# Designing an antibody Fv against a Bacillota spore coat protein

Target, a spore coat protein from Bacillota (possibly one domain): MHNITLRELMDLEAHLRLEGTNITTFNHYSRECQDPQLKSFCQDMSQRRMQAFQMLANNLSGSNYQ

Starting Fv, numbered sequentially along each chain: VH: QVQLQESGPGLVKPSETLSLTCTVSGGSFSSILLDWGWIRQPPGKGLEWIGSISFLGTTEYNPSLKSRVTISVDTSKNQFSLKMNSMTAADTAVYYCARLQLGFSVGGGFYYNWYFDYWGQGTLVTVSS VL: QSALTQPPSVSGAPGQRVAISCTGSSANIGPDLPVHWYQQLPRTAPKLLIYGNSQRPSGVPDRFSGSQSGTSASLVITGLQPEDEADYFCQSWDLFGRAYVFGTGTKVTVL

The predicted pose of the binder on its target:
Amino acid sequence: MHNITLRELMDLEAHLRLEGTNITTFNHYSRECQDPQLKSFCQDMSQRRMQAFQMLANNLSGSNYQ
Amino acid sequence: QVQLQESGPGLVKPSETLSLTCTVSGGSFSSILLDWGWIRQPPGKGLEWIGSISFLGTTEYNPSLKSRVTISVDTSKNQFSLKMNSMTAADTAVYYCARLQLGFSVGGGFYYNWYFDYWGQGTLVTVSS
Amino acid sequence: QSALTQPPSVSGAPGQRVAISCTGSSANIGPDLPVHWYQQLPRTAPKLLIYGNSQRPSGVPDRFSGSQSGTSASLVITGLQPEDEADYFCQSWDLFGRAYVFGTGTKVTVL
């Protein structure tokens, strides 16, 4: 088990929320953009950020804070 | 089992400030996977999200109300509060507090979204002279 | 638009199937913008009924089911019971409005 300081927890909260919102936005544009190259870029960016999001979310279940 | 209870005055004069408090018991309060929110429902009408706050103090507000809403949290009391300035008759509604639970998935199609899994019983706030 | 569109009312006899639609846009209903559903019995607070399009919280009977396709979602009640008479609201996140948005509400009447 890994203990998180309050400051680390605040940073984790901010980062998780930012990544969640960004992935949602890239996914929206990957569906709505007409330009194939921009569509592909948005798909790639979404996929890369999903990996970071999963790592952040997994660390939440293994952490205690106070 | 988590319980939420609204408290505050049921009558507010026009142009004055509404102040409500929600007390949370029977469950976890201090988690970044949870948010704490205010929703209102005018009599016989639908639901409108007002805003929400994390136990760390991070706020989100409905942009349509943001200029006159302040939400705060007191983790030592497991409470969060709503202040809404410049009340008018159009603000007459039942005011609910609620817990938001983070829902997410990355393995079966991504989503990142919050939903309101526990609600207080609501308190009617009437704006009248 | 600040609300998702639902029919004002639906009705059915006990044992029948009713469906409630929830219509939005690509900015508030889609593959990564899931829909949640709430039941509001008369003079009570809303209660979570379905989350993440189709997931039932503990204690919700399996006669309630949800789905999402395109920019719409649906709540289906099979085996309609008298206690199902209530108002039902869908809810999602509006990506560009940056607000949680609720549906206009549907009154279910059991005949």

All structures and binding outcomes here are computed, and none has been measured.

## Step 1: Heavy-chain phenylalanine 55 to leucine and tyrosine 112 to alanine

Phe55, in CDR-H2, rests against target Tyr65, while Tyr112, in CDR-H3, covers target Gly20 and Phe53. With these swaps, predicted affinity falls steeply. No reliable bound structure emerges. Losing aromatic surface may be the cause, especially over glycine, which leaves room for a ring to approach the helix.

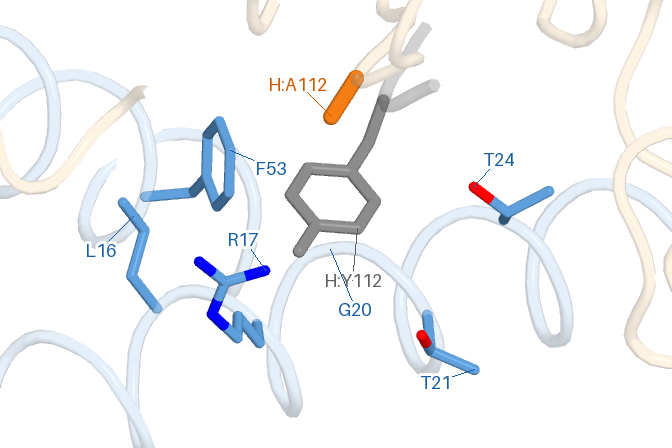
Heavy-chain tyrosine 112 to alanine near target Gly20 and Phe53, with the old side chain gray, the new one orange and the target blue. The close-ups each come from a single predicted structure, whose polar contacts are dashed; the text follows the consensus of the predictions, so the two can differ.

## Step 2: Heavy-chain leucine 33 to isoleucine and serine 54 to valine

Leu33, in CDR-H1, has no consistent target contact, whereas Ser54 hydrogen-bonds to target Glu13. Make both swaps and the model gives a weaker binder. Ile33 still finds no partner, and Val54 only grazes target Glu13 and Arg17. Valine has no hydroxyl to offer the carboxylate, which probably contributes.

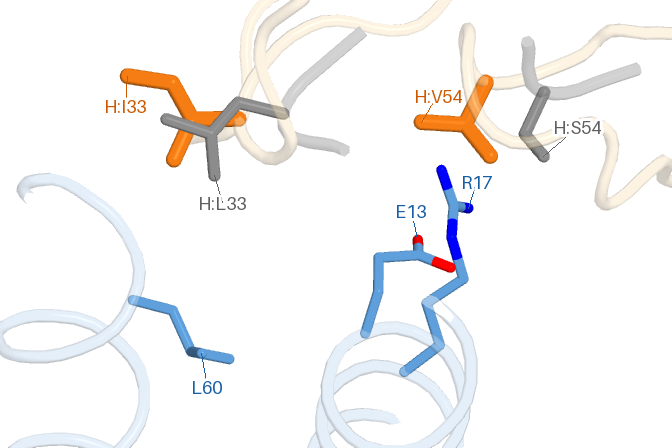
Heavy-chain serine 54 to valine and leucine 33 to isoleucine, with target Glu13, Arg17 and Leu60.

## Step 3: Heavy-chain isoleucine 32 to phenylalanine and phenylalanine 110 to tryptophan

Ile32 sits against target Leu9, Glu13 and Leu60, and Phe110 against target Ile23, Met50 and Phe53. This variant loses predicted affinity. Phe32 keeps the old contacts and adds target Tyr65, but Trp110 disengages and nearby CDR-H3 contacts loosen. The larger indole may fit this surface poorly.

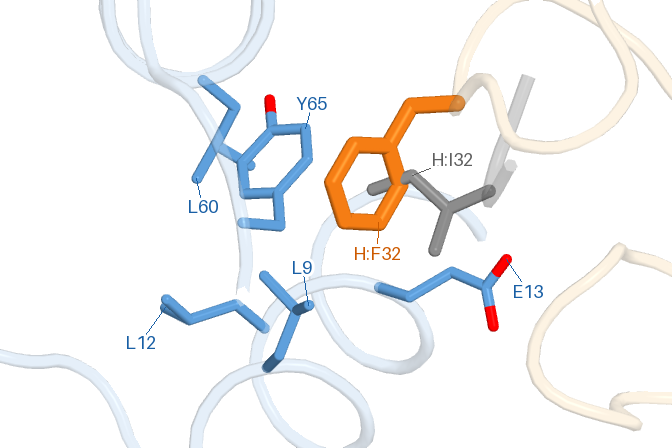
Heavy-chain isoleucine 32 to phenylalanine, with target Leu9, Glu13, Leu60 and Tyr65.

## Step 4: Heavy-chain leucine 33 to methionine and phenylalanine 104 to histidine

Leu33 lacks a regular partner, while Phe104 lies against target Phe53 and Ala57. The swaps are predicted to make a tighter binder, which becomes the working design.

Met33 reaches target Ala57, Leu60 and Ser61, while His104 leaves the interface. Heavy-chain Leu102 now meets target Phe53, and Phe110 trades target Ile23 for Ala57 and a backbone hydrogen bond to Gln54. Methionine's flexible reach and the resettled CDR-H3 could both help, so neither swap gets sole credit.

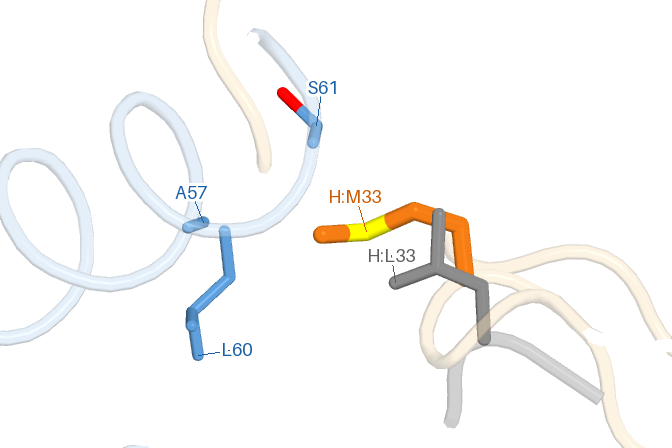
Heavy-chain leucine 33 to methionine, with target Ala57, Leu60 and Ser61.

## Step 5: Heavy-chain phenylalanine 110 to proline and tyrosine 112 to tryptophan

Phe110 now touches target Phe53, Ala57 and Ser61 and hydrogen-bonds to Gln54. Tyr112 spans target Arg17, Gly20 and Phe53. The calculation predicts much weaker binding for this pair. Pro110 retains only Phe53, while Trp112 loses it. Proline is short, constrains the loop and lacks a backbone NH, any of which could matter.

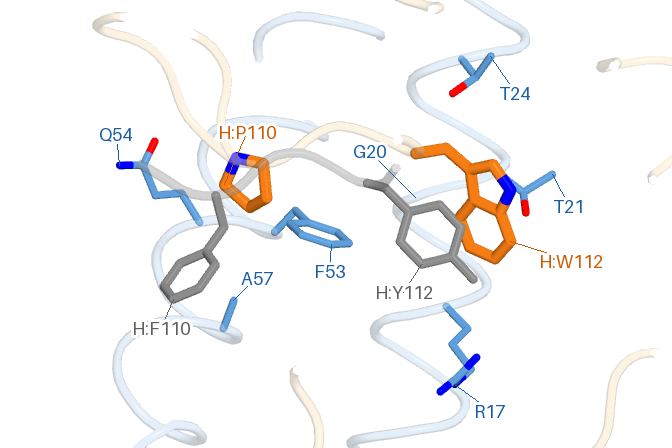
Heavy-chain phenylalanine 110 to proline and tyrosine 112 to tryptophan, with target Arg17, Gly20, Phe53, Gln54 and Ala57.

## Step 6: Heavy-chain serine 54 to proline and leucine 102 to glutamate

Ser54 bonds to target Glu13, and Leu102 leans on target Phe53. Against the working design, this variant ranks far lower for predicted binding. Pro54 merely brushes target Arg17, and Glu102 makes no lasting contact. The likely costs are a lost hydrogen bond and a charge ill suited to an aromatic neighbor.

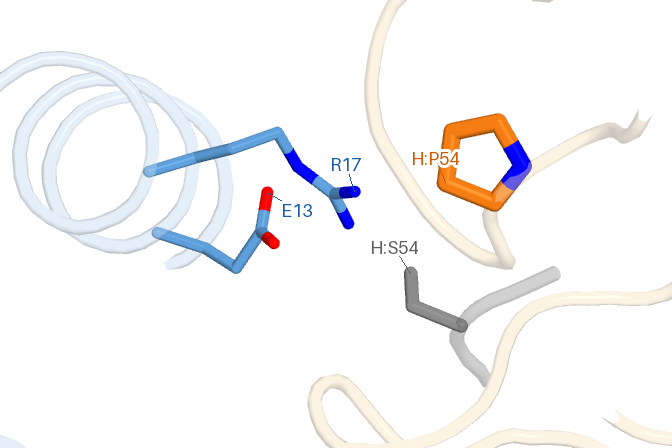
Heavy-chain serine 54 to proline, with target Glu13 and Arg17.

## Step 7: Heavy-chain leucine 56 to tyrosine and leucine 102 to phenylalanine

Leu56 nestles among target Leu9, Met10 and Glu13, and Leu102 adjoins target Phe53. With both rings introduced, computed affinity drops sharply. The model cannot place the binder with confidence. Either ring may be the wrong shape for a site that accommodates leucine.

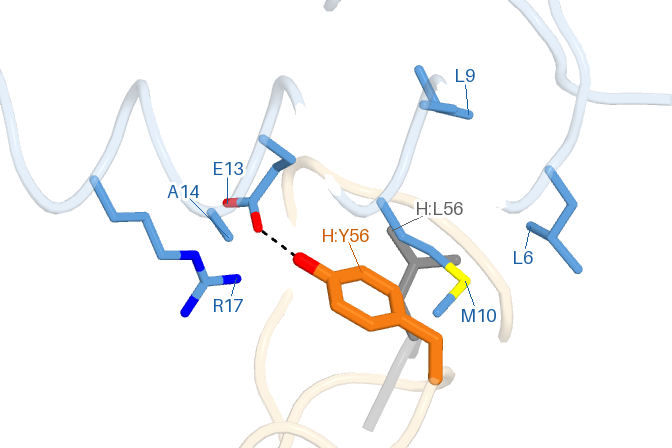
Heavy-chain leucine 56 to tyrosine, with target Leu9, Met10 and Glu13.

## Step 8: Heavy-chain leucine 102 to valine and phenylalanine 110 to leucine

Leu102 and Phe110 both contact target Phe53, with Phe110 extending toward Ala57 and Ser61. Swap them and the predicted result is a much weaker binder. Again there is no dependable pose. Both replacements are hydrophobic but smaller, suggesting that this patch needs a close fit as well as nonpolar chemistry.

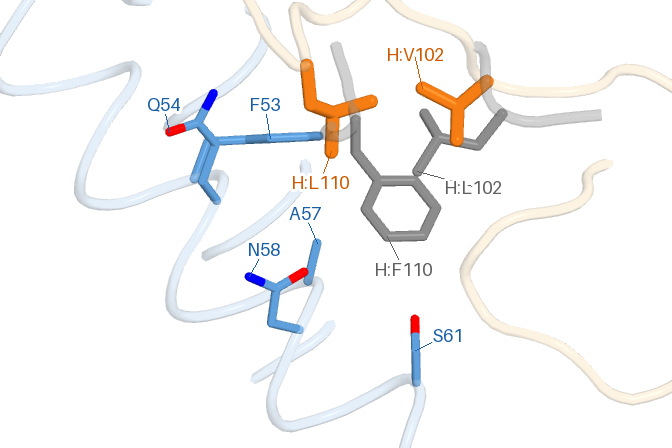
Heavy-chain phenylalanine 110 to leucine and leucine 102 to valine, with target Phe53, Gln54, Ala57 and Ser61.

## Step 9: Heavy-chain leucine 102 to histidine and phenylalanine 110 to methionine

These swaps replace the same pair of residues beside target Phe53. The variant loses a great deal of predicted affinity. His102 only skims Phe53, and Met110 has no stable contact. A polar ring and a flexible chain apparently cannot together reproduce the packing of leucine and phenylalanine.

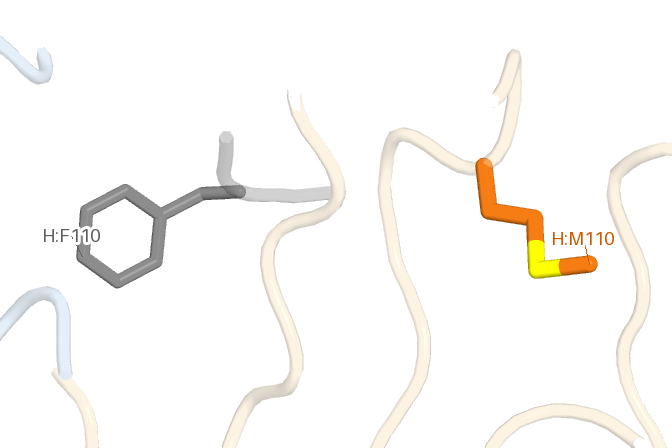
Heavy-chain phenylalanine 110 to methionine, with the old binder laid onto the new pose and no target residue near enough to draw.

## Step 10: Heavy-chain isoleucine 32 to leucine and methionine 33 to leucine

Ile32 touches target Leu9 and Leu60, and Met33 touches target Ala57, Leu60 and Ser61. The modelled binder is neither appreciably tighter nor looser, so the working design stays. Leu32 meets target Leu12, Glu13, Leu60 and Tyr65, while Leu33 keeps Leu60 and Ser61. This patch seems to tolerate similar nonpolar side chains, and methionine may not be essential.

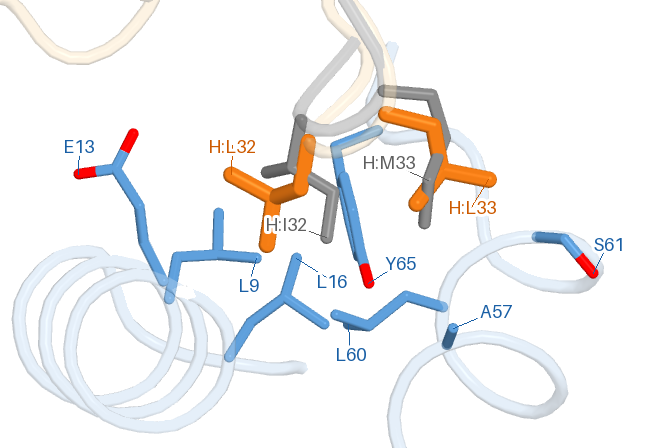
Heavy-chain isoleucine 32 to leucine and methionine 33 to leucine, with target Leu9, Glu13, Leu60 and Ser61.

## Step 11: Heavy-chain phenylalanine 55 to leucine and light-chain leucine 95 to tyrosine

Phe55 now only grazes target Leu9. Leu95, in CDR-L3, lies along target Thr24, Thr25 and His28. The calculation predicts that these swaps weaken binding. Leu55 has no persistent contact, Tyr95 keeps Thr25 and His28 but loses Thr24, and light-chain Phe96 leaves target Tyr29. With new hydrogen bonds appearing in CDR-L1, the contacts do not clearly explain the decline.

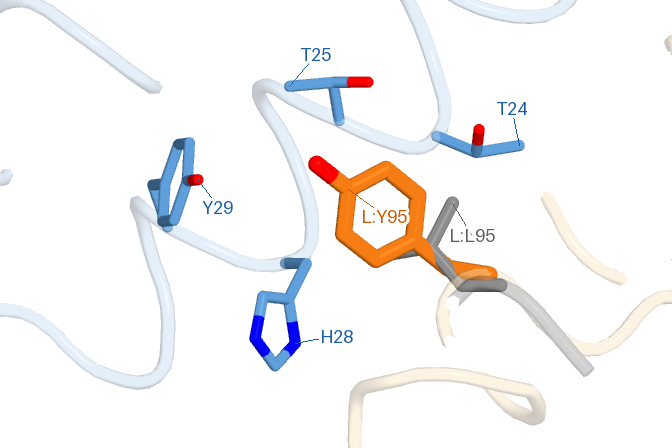
Light-chain leucine 95 to tyrosine, with target Thr24, Thr25, His28 and Tyr29.

## Step 12: Heavy-chain leucine 56 to lysine and light-chain phenylalanine 96 to methionine

Leu56 contacts target Leu9, Met10 and Glu13, while Phe96 rests against target His28 and Tyr29. This variant ranks far below the working design in predicted binding. No trustworthy pose is found. Although lysine could pair with Glu13, its charge may suit the nonpolar neighbors poorly, and methionine gives up ring-to-ring packing.

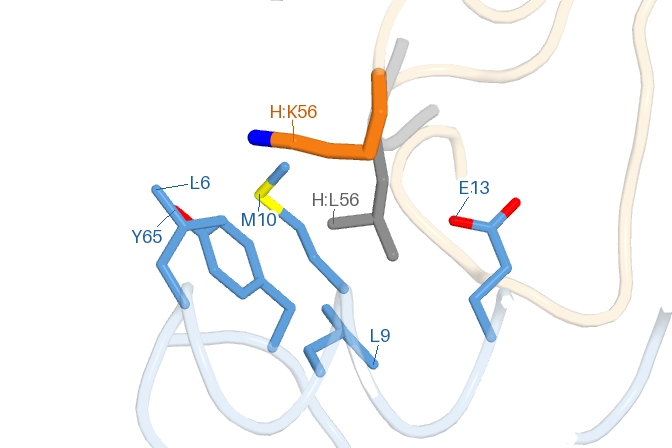
Heavy-chain leucine 56 to lysine, with target Leu9, Met10 and Glu13.

## Step 13: Heavy-chain threonine 58 to glutamine and light-chain leucine 95 to tyrosine

Thr58 hydrogen-bonds to target Glu13, and Leu95 covers target Thr24, Thr25 and His28. With these swaps, predicted affinity is roughly preserved, and the working design is unchanged. Gln58 exchanges the hydrogen bond for packing against target Glu13 and Arg17, while Tyr95 retains leucine's partners. Tyrosine thus seems tolerable here, which points toward Leu55 as the problem in step 11 without proving it.

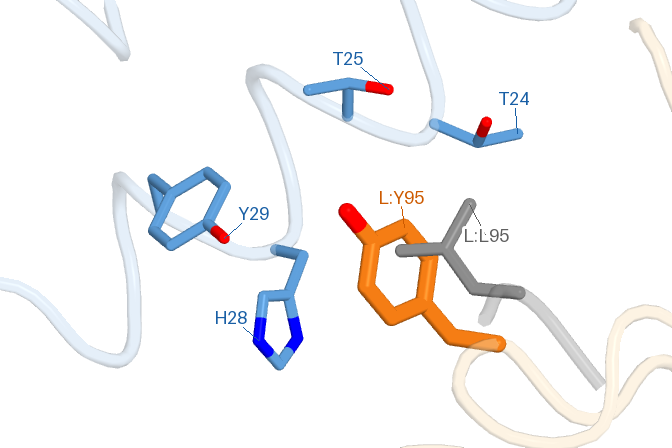
Light-chain leucine 95 to tyrosine, with target Thr24, Thr25, His28 and Tyr29.

## Step 14: Heavy-chain tyrosine 111 to phenylalanine and light-chain leucine 95 to serine

Tyr111 lightly brushes target Phe53 and Gln54, while Leu95 sits against target Thr24, Thr25 and His28. Make these swaps and the expected result is a far weaker binder. Neither new residue holds a contact, and light-chain Leu33 and Phe96 also come away from the target. Serine is probably too small to support this side of the interface.

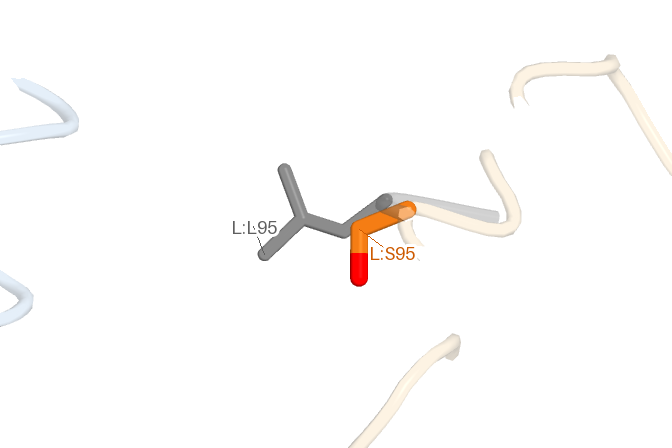
Light-chain leucine 95 to serine, with the old binder laid onto the new pose and no target residue near enough to draw.

## Step 15: Heavy-chain phenylalanine 55 to tyrosine and tyrosine 111 to aspartate

Both old residues make only glancing contact, Phe55 with target Leu9 and Tyr111 with target Phe53 and Gln54. This variant gains predicted affinity and becomes the working design.

Tyr55 hydrogen-bonds to target Asn64 and lies against both Asn64 and Tyr65. Heavy-chain Leu56 also reaches Tyr65, while Asp111 just grazes target Phe53. A ring bearing a hydroxyl plausibly suits this polar and aromatic loop, though aspartate's contribution cannot be separated.

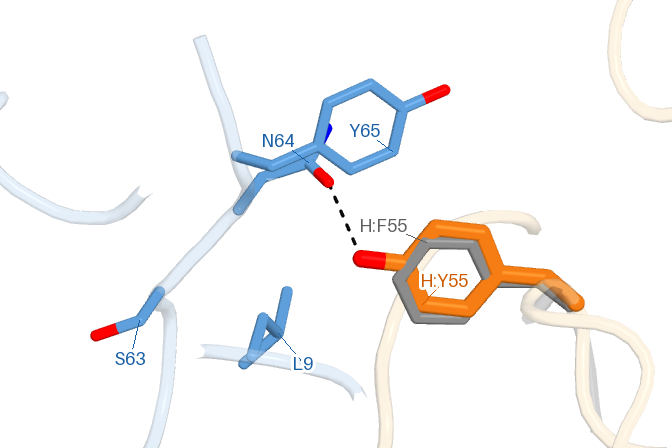
Heavy-chain phenylalanine 55 to tyrosine, with target Leu9, Ser63, Asn64 and Tyr65.

## The final design

The best design overall comes from step 15 and carries heavy-chain Met33, Tyr55, His104 and Asp111. Its predicted binding is far better than the start's, with moderate confidence in the modelled interface.

Final Fv: VH: QVQLQESGPGLVKPSETLSLTCTVSGGSFSSIMLDWGWIRQPPGKGLEWIGSISYLGTTEYNPSLKSRVTISVDTSKNQFSLKMNSMTAADTAVYYCARLQLGHSVGGGFDYNWYFDYWGQGTLVTVSS VL: QSALTQPPSVSGAPGQRVAISCTGSSANIGPDLPVHWYQQLPRTAPKLLIYGNSQRPSGVPDRFSGSQSGTSASLVITGLQPEDEADYFCQSWDLFGRAYVFGTGTKVTVL

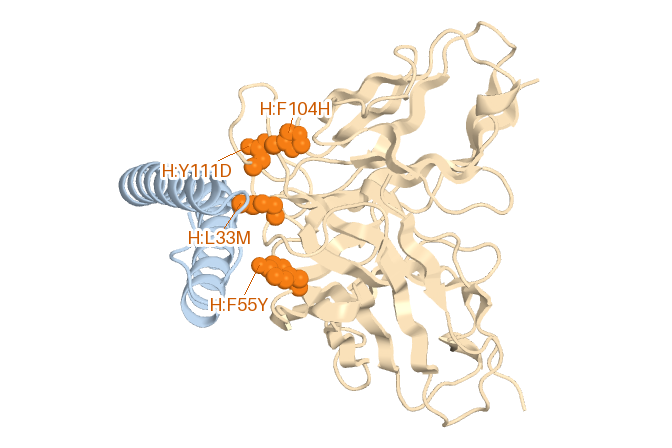
The whole final complex, with the target pale blue, the binder pale orange and side chains that differ from the start as orange spheres.

## What this target wants from a binder

Because the swaps come in pairs, preferences at single positions are inferences. Around target Phe53, the predictions favor heavy-chain Leu102, Phe110 and Tyr112, since every variant altering any of them fares worse. They also favor mid-sized nonpolar side chains at heavy-chain 32 and 33 near target Leu60, leucine at 56 beside target Leu9 and Met10, and tyrosine at 55 facing target Asn64 and Tyr65.

Among the polar contacts, target Glu13 takes hydrogen bonds from heavy-chain Ser54 and Thr58, with position 58 apparently more forgiving. Heavy-chain Asp35 forms a salt bridge to target Arg17, and light-chain Asp32 to target Arg31, though neither aspartate is varied. Near target His28, the predictions favor leucine or tyrosine at light-chain 95 and keeping the ring at 96.

They argue against losing the hydroxyl at heavy-chain 54, placing leucine at 55, introducing charge or rings at 56 and 102, resizing the aromatics at 110 and 112, and shrinking light-chain 95 to serine.